Edits to a minibinder against a bacterial DUF3990 domain-containing protein

The target is a bacterial DUF3990 domain-containing protein.

Target sequence: MTSTSCPFIPTTWGNQAVTLYHGTTDQHANSIITKGIQIGIGRARTDFGRGFYTTTVQRQALSWAWYLTQTRRGTQPAVIRFDVDRERLAKLDCLWFVRGSFDADDFWSFVFHCRQGAKDHARKTSSGYTWYDVVVGPVAASWKQRLTIYDADQVSFHTPNAVALLNNSSPRRIP

Starting binder sequence: MRIDERIDRTDSARIHRNGADGTAELRIDRRTYSARELDSDRNVIRLRLDDGRTVYVHLDEDVVVIVRD

Here is the predicted structure of the unmutated complex.
């Protein structure tokens, strides 16, 4: 009897560290490396709300870094790499959105909630509403038309515990 | 092992991992699956469901495969 592999059933499973990238300017990268990531100073009205945004796609981070230099004179592009330990990540409260269609109301409702400037993710706890630690999903090209960007993702970190994990994940600037 | 279901759609899907106890919930097209564990490798999330099945979620291919060992 012959065995036929399905390309969507992995034949290996490495449990490798999660490699994440952050594209920014050289000045901000130096600040992150020397002072650590500071929660609460990022932009509001973003896809997943105020936080620190990373991607698994190195070229996406580099493209974003170059974009920033085109609008911020006197800066150079920089990409920061993080090697995140899976065991430590597993202790965080994480929300993943799979790439959506027009029936992906959960994703687009979440994006709308955040983009209107909400102060947290409205995650219900016994003491009120708060953030998820980490949110993962596609990048919204147009939230009004519910369009995402192909071959792009974002992994956002929203709490002191989540940011501490990144600060302890060997942050370094890469070429 | 055999494939119970392959979902090749970009329909609504999300996964919530509870960091306190390591459990997870996968929601696809208003169906809900409870998992006792979750791990990931590259762009694939693997869930072990409470009913013994394994789910592979391909985050950037919009494919979910449910298999039974």
């Amino acid at each position: 009897m012959t065995s036929t592999s399905c390309p969507f059933i992995p034949t290996t499973w490495g449990n490798q560290a999660v490699t994440l990238y952050h594209g920014t300017t050289d000045q901000h990268a130096n600040s992150i490396i020397t002072k650590g990531i500071q929660i609460g100073i990022g932009r509001a009205r973003t896809d997943f709300g105020r936080g620190f945004y990373t991607t698994t796609v190195q070229r996406q981070a580099l493209s974003w870094a170059w974009y920033l230099t085109q609008t911020r004179r006197g800066t150079q592009p920089a990409v920061i790499r993080f090697d995140v330990d899976r065991e430590r990540l597993a202790k965080l409260d994480c929300l993943w959105f799979v790439r959506g269609s027009f029936d992906a109301d959960d994703f687009w409702s979440f994006v709308f909630h955040c983009r209107q400037g909400a102060k947290d993710h409205a995650r219900k706890t016994s003491s009120g509403y708060t953030w998820y630690d980490v949110v993962v999903g596609p990048v919204a090209a147009s939230w009004k038309q519910r369009l995402t960007i192909y071959d792009a993702d974002q992994v956002s970190f929203h709490t002191p515990n989540a940011v501490a994990l990144l600060n302890n994940s060997s942050p370094r600037r890469i070429p | 092992m055999r494939i119970d279901e392959r979902i090749d759609r970009t329909d609504s899907a999300r996964i919530h991992r509870n960091g306190a106890d390591g459990t997870a919930e996968l929601r696809i097209d208003r169906r809900t699956y409870s998992a006792r564990e979750l791990d990931s490798d590259r762009n694939v999330i693997r869930l072990r469901l409470d009913d013994g099945r394994t789910v592979y979620v391909h985050l950037d291919e919009d494919v979910v495969v449910i298999v039974r060992d």

Every structure and every effect on binding described here comes from computation, not from experiment.

The first design edits the starting binder with Arg42→Pro, in a loop where the arginine only grazes target Arg86. With this edit, predicted binding appears diminished. Pro42 rests against target Gln16 and makes a backbone hydrogen bond to Arg86, but binder Ile15 and Leu38 both lose target Trp96. The rigid proline may disturb that nearby packing. The starting binder remains the current lead.

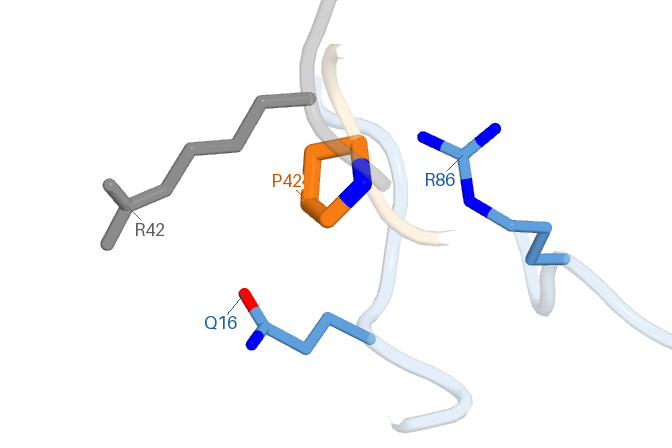
Arg42→Pro with target Gln16 and Arg86, showing the old side chain in gray, the new one in orange and target residues in blue. In every panel, a dashed line is a polar contact in that particular model; the discussion ignores those that don't recur across predictions.

Asp62→Trp replaces a strand residue that forms a salt bridge with target Arg99. This variant is predicted to bind more loosely. The tryptophan lies against target Val98, Arg99 and Gly100, while binder Ile3 loses target Ile9 and binder Leu38 loses target Trp96. Accommodating so large a ring may cost packing elsewhere.

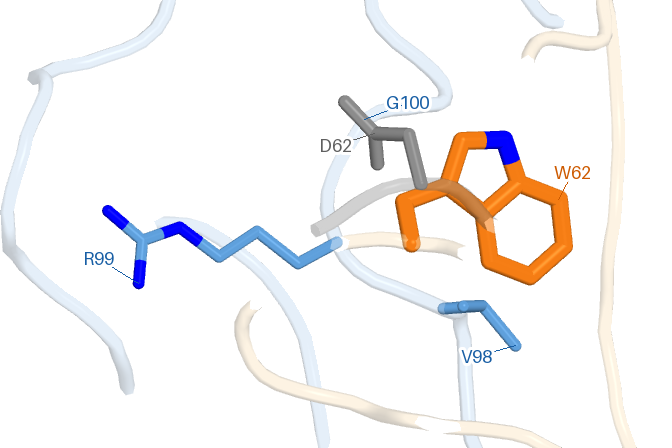
Asp62→Trp with target Val98, Arg99 and Gly100.

Val44→Thr puts a hydroxyl on a strand residue that packs against target Trp13. The computed verdict is that it destabilizes binding. Thr44 touches target Pro10 as well as Trp13, but binder Asp41 loses its contact with Trp13 and its hydrogen bond to the backbone of target Gly14. A polar group probably suits this nonpolar patch less well than a methyl does.

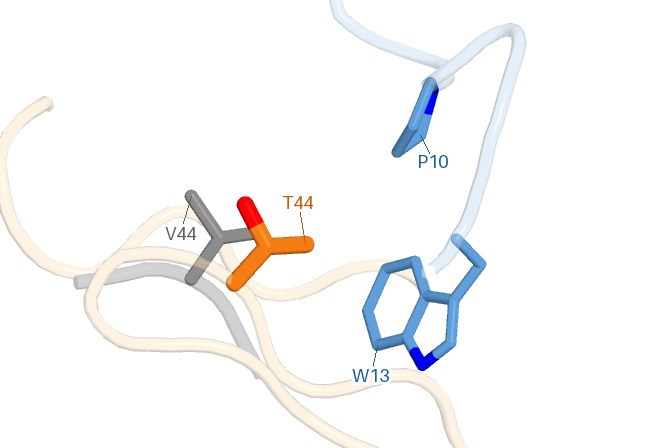
Val44→Thr with target Pro10 and Trp13.

Ser40→Ala and Asp62→Ala together trim two strand residues, the first hydrogen-bonded to target Arg86 and the second paired with target Arg99. The prediction is probably no real difference in affinity, and neither edit is kept. Both alanines merely brush the target, which suggests that the lost hydrogen bonds and salt bridge, like many exposed polar contacts, contribute little here.

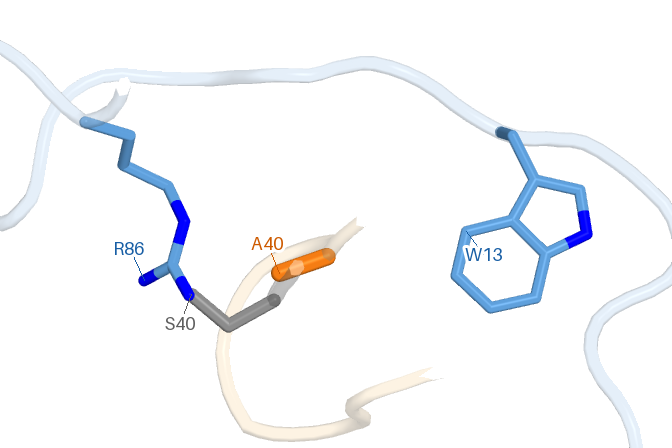
Ser40→Ala with target Trp13 and Arg86.

The next design combines Arg27→Glu with Ser40→Ala. In the current lead, strand residue Arg27 forms a salt bridge with target Asp106, and Ser40 bonds to target Arg86. In the presence of both edits, predicted binding appears greatly diminished. The binder cannot be placed reliably, so its new contacts are unknown. Since Ser40→Ala is tolerated in the previous pair, repulsion between Glu27 and target Asp106 is the likelier cause, though it is not tested alone.

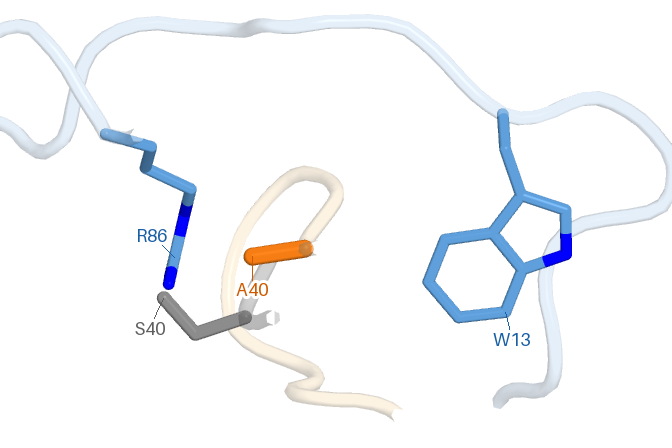
Ser40→Ala, one edit of this pair, with target Trp13 and Arg86.

Asp39→Thr changes a strand residue lying against target Trp13. This variant is expected to bind much as before. Thr39 keeps the packing and adds a hydrogen bond to Trp13, which may do little more than replace a bond to water. The current lead is unchanged.

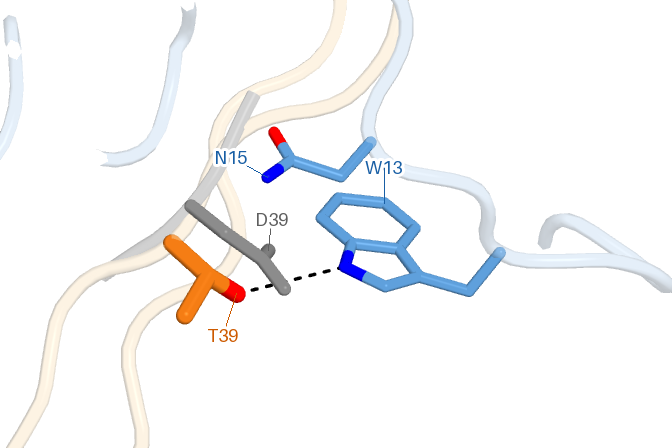
Asp39→Thr with target Trp13 and Asn15.

His16→Trp comes with Asn43→Gln. Binder His16, on a strand, hydrogen-bonds to target Asp93 and leans on target Tyr132, while loop residue Asn43 only skims target Thr56 and Asp153. The pair is computed to be destabilizing for binding. Trp16 keeps the Tyr132 contact but not the Asp93 bond, Gln43 has no lasting contact, and binder Leu38, Asp41 and Asp62 each lose an interaction. The larger ring may fit poorly, but the two edits cannot be separated.

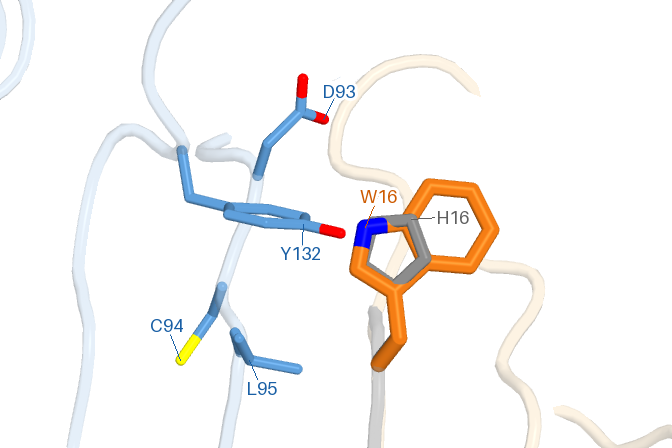
His16→Trp with target Asp93, Cys94, Leu95 and Tyr132.

Asp11→Thr and Arg17→Met alter a loop aspartate close to the like charge of target Asp103, and a strand arginine that contacts target Ala90 and Trp96 and pairs with the Cys94 backbone. Predicted affinity is probably about the same, and the edits are dropped. The like-charge contact disappears, and Met17 keeps Cys94 and Trp96 but not Ala90. Binder Ile15 and Leu38 also come off target Trp96, so lost packing may offset any relief from repulsion.

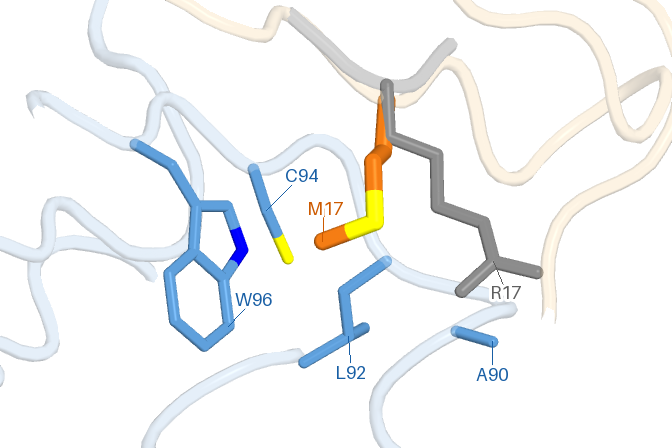
Arg17→Met with target Ala90, Leu92, Cys94 and Trp96.

Asn18→His and Val65→Trp affect two strands. Binder Asn18 scarcely reaches target Asp93, whereas Val65 sits on target Phe8 and Ile9. With these edits, modelled binding appears unaffected, and the current lead stays. His18 remains peripheral, while the binder shifts and Trp65 meets target Thr4, Ser5, Cys6 and Pro7. This looks like an even trade for packing lost at target Phe8 and Ile9.

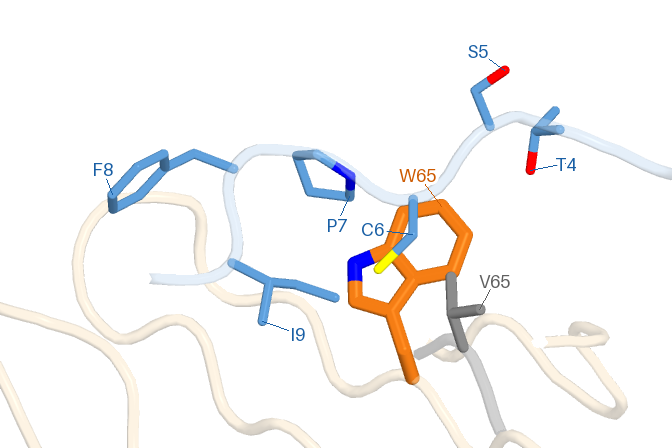
Val65→Trp with target Thr4 through Ile9.

Tyr56→Trp enlarges a strand residue that rests on target Pro10 and Trp13. With it in place, the binder is predicted to hold the target more loosely. Trp56 keeps both contacts and adds target Ile9, while binder Leu38 loses target Trp96. That loss also occurs in neutral designs, so the contacts do not explain the result.

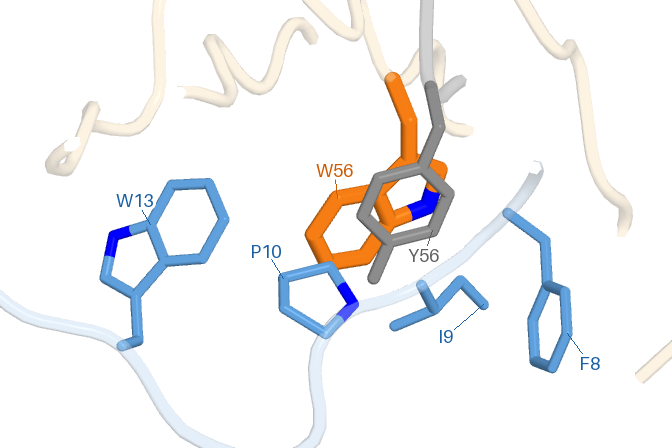
Tyr56→Trp with target Phe8, Ile9, Pro10 and Trp13.

Arg14→His falls on the binder strand that pairs with the target's own, where the arginine lies against target Phe97 and Asp106. The computed verdict is that it stabilizes binding, and this design becomes the current lead. His14 keeps both contacts, adds target Leu95 and hydrogen-bonds to Asp106. Binder Ser12 gains bonds to the backbone of target Asp105 and Asp106. The compact ring probably lets this region settle closer, outweighing the lost links from binder His16 to target Asp93 and from binder Arg27 to target Asp106.

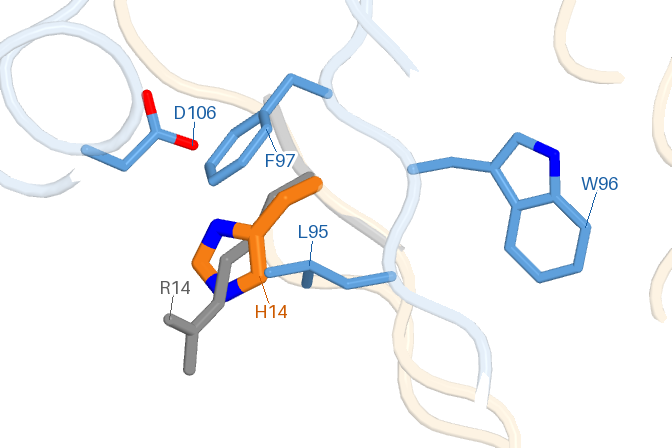
Arg14→His with target Leu95, Trp96, Phe97 and Asp106.

Arg17→Tyr and Asp39→Thr are made on this lead, where Arg17 contacts target Ala90, Cys94 and Trp96, and Asp39 both touches and hydrogen-bonds to target Trp13. The prediction is a probable gain in affinity, and both edits join the current lead. Tyr17 keeps the backbone pairing with Cys94, packs against Ala90 and Cys94, and bonds to the Ala90 backbone. Thr39 adds target Asn15, and binder Gly19 pairs with the backbone of target Leu92. Asp39→Thr alone is neutral in the starting binder, which points toward the tyrosine, although the threonine may matter more in this background.

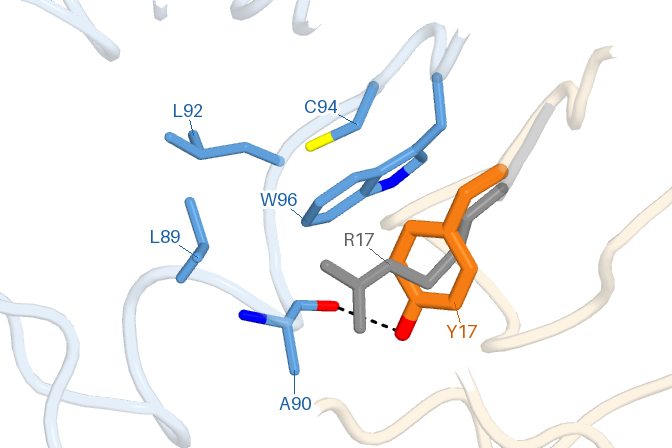
Arg17→Tyr with target Leu89, Ala90, Leu92, Cys94 and Trp96.

Arg46→Ile shortens a strand residue that lies against target Trp13. In its presence, predicted binding appears sharply diminished. Ile46 makes no consistent contact and the binder moves, pulling its Ile3 and Arg6 off target Ile9 and Phe8. A long, positively charged side chain suits the face of a tryptophan, and the branched isoleucine probably cannot reach it.

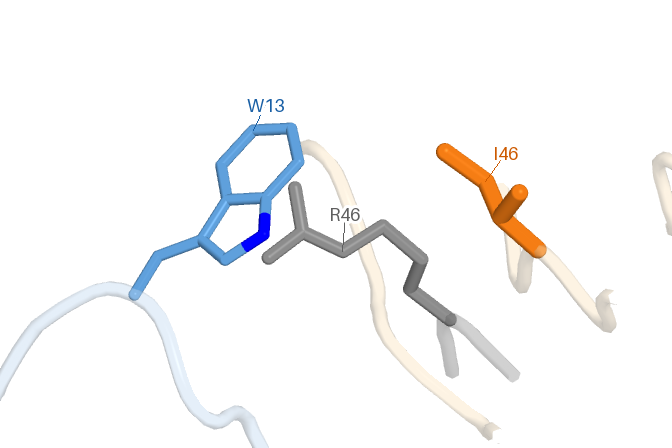
Arg46→Ile with target Trp13.

Asp41→Gln and Val64→Ile are both strand edits. Binder Asp41 touches target Trp13 and bonds to the Gly14 backbone, while Val64 has no regular contact with the target. The variant is predicted to bind more tightly and becomes the current lead. Gln41 bonds to the backbone of target Thr12 and Gly14 and packs against Trp13 and Gln16, and binder Ser40 gains a backbone bond to target Gln16. Ile64 stays off the interface, so the longer, neutral glutamine is the likelier source, though an indirect effect of Ile64 is possible.

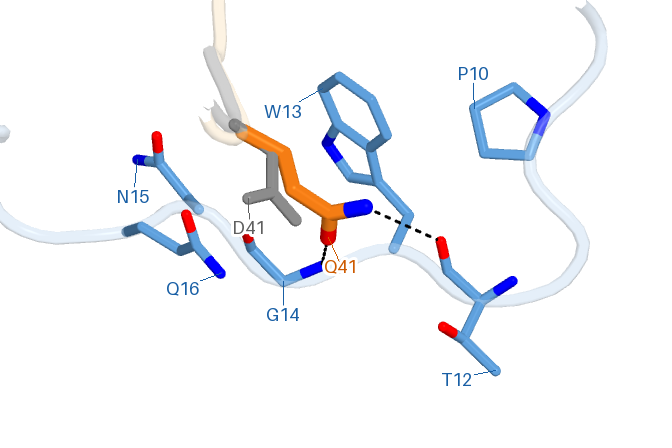
Asp41→Gln with target Pro10 and Thr12 through Gln16.

Leu38→Ile and Thr39→Asp change a loop leucine resting on target Trp96 and revert the threonine that engages target Trp13 and Asn15. The pair is computed to be strongly destabilizing for binding. Ile38 loses Trp96, Asp39 retains only its packing against Trp13, and binder Ser40 loses its backbone bonds to target Asn15 and Gln16. The edits may together unseat this stretch of the binder, but neither can be blamed alone.

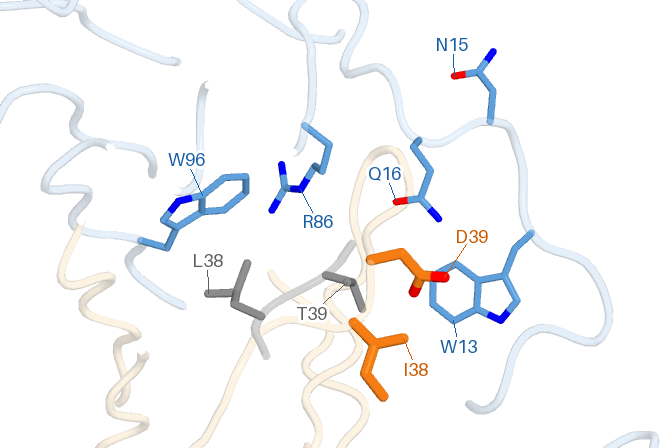
Leu38→Ile and Thr39→Asp with target Trp13, Asn15, Gln16, Arg86 and Trp96.

Asn18→Tyr and Asp62→Ser replace an asparagine at the fringe of target Leu92 and Asp93 and an aspartate that now lies against target Val98 and Gly100. There is probably no real difference in predicted affinity, and neither edit is carried forward. Tyr18 stays at the fringe, and Ser62 trades the packing for a hydrogen bond to the backbone of target Arg99, apparently an even exchange.

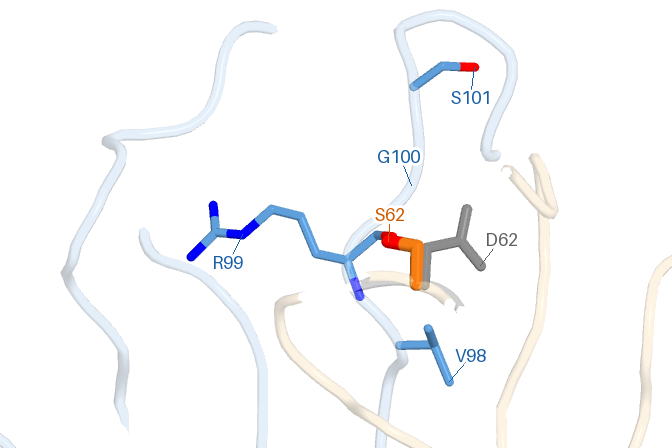
Asp62→Ser with target Val98, Arg99, Gly100 and Ser101.

Ser12→Ile and Arg46→Glu replace the loop serine bonded to target Asp105 and Asp106 and the arginine on target Trp13. With both present, modelled binding appears much diminished. The binder repositions, Ile12 meets target Val98 and Ser101 instead, and Glu46 finds no stable partner. Since Arg46→Ile alone is also very costly, losing the arginine may be enough to explain this, and the serine's share is unknown.

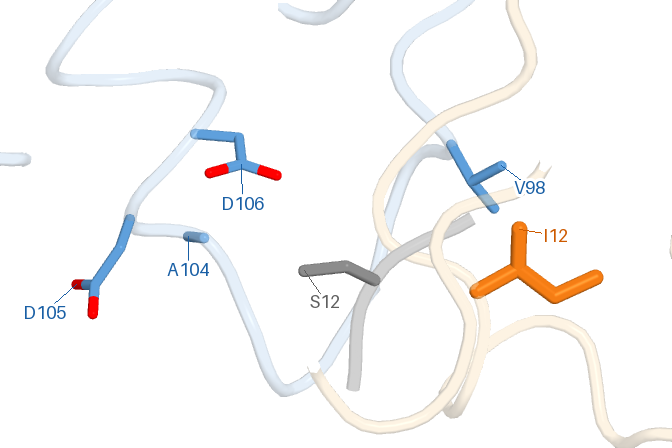
Ser12→Ile with target Val98, Ala104, Asp105 and Asp106.

The best design overall carries Arg14→His, Arg17→Tyr, Asp39→Thr, Asp41→Gln and Val64→Ile. It is predicted to bind far better than the starting binder, and its interface is modelled with confidence.

Final binder sequence: MRIDERIDRTDSAHIHYNGADGTAELRIDRRTYSARELTSQRNVIRLRLDDGRTVYVHLDEDVIVIVRD

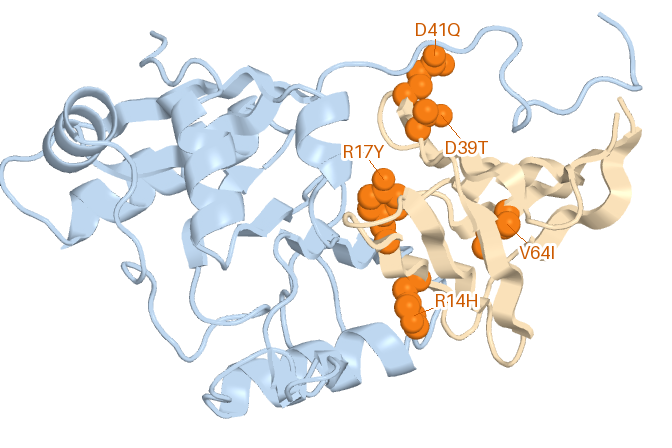
The final complex, with the target in pale blue, the binder in pale orange and side chains that differ from the start as orange spheres.

The predictions favor a binder whose residues 13 to 17 pair, backbone to backbone, with target Cys94, Trp96 and Val98. Along this strand they favor a compact hydrogen-bonding ring, histidine, at position 14, facing target Leu95, Phe97 and Asp106, and probably tyrosine at 17, reaching target Ala90. In the best design, binder Ser12 bonds to target Asp105 and Asp106, binder His16 bonds to target Tyr132, and the binder's nonpolar Ile15, Leu38, Ile45 and Leu59 cover target Trp96.

Around target Trp13, the predictions favor keeping binder Arg46, Val44 and Tyr56, probably alongside the neutral hydrogen-bonding residues Thr39 and Gln41. Aliphatic binder residues at 3, 63, 65 and 67 cover target Phe8 and Ile9. Binder position 18 tolerates change, as does 62 when the side chain stays small.

The predictions argue against replacing binder Arg46, and against proline at 42, threonine at 44 and tryptophan at 56 or 62. On the weaker evidence of paired edits, they also disfavor a negative charge at 27, tryptophan at 16, and isoleucine at 38 combined with aspartate at 39.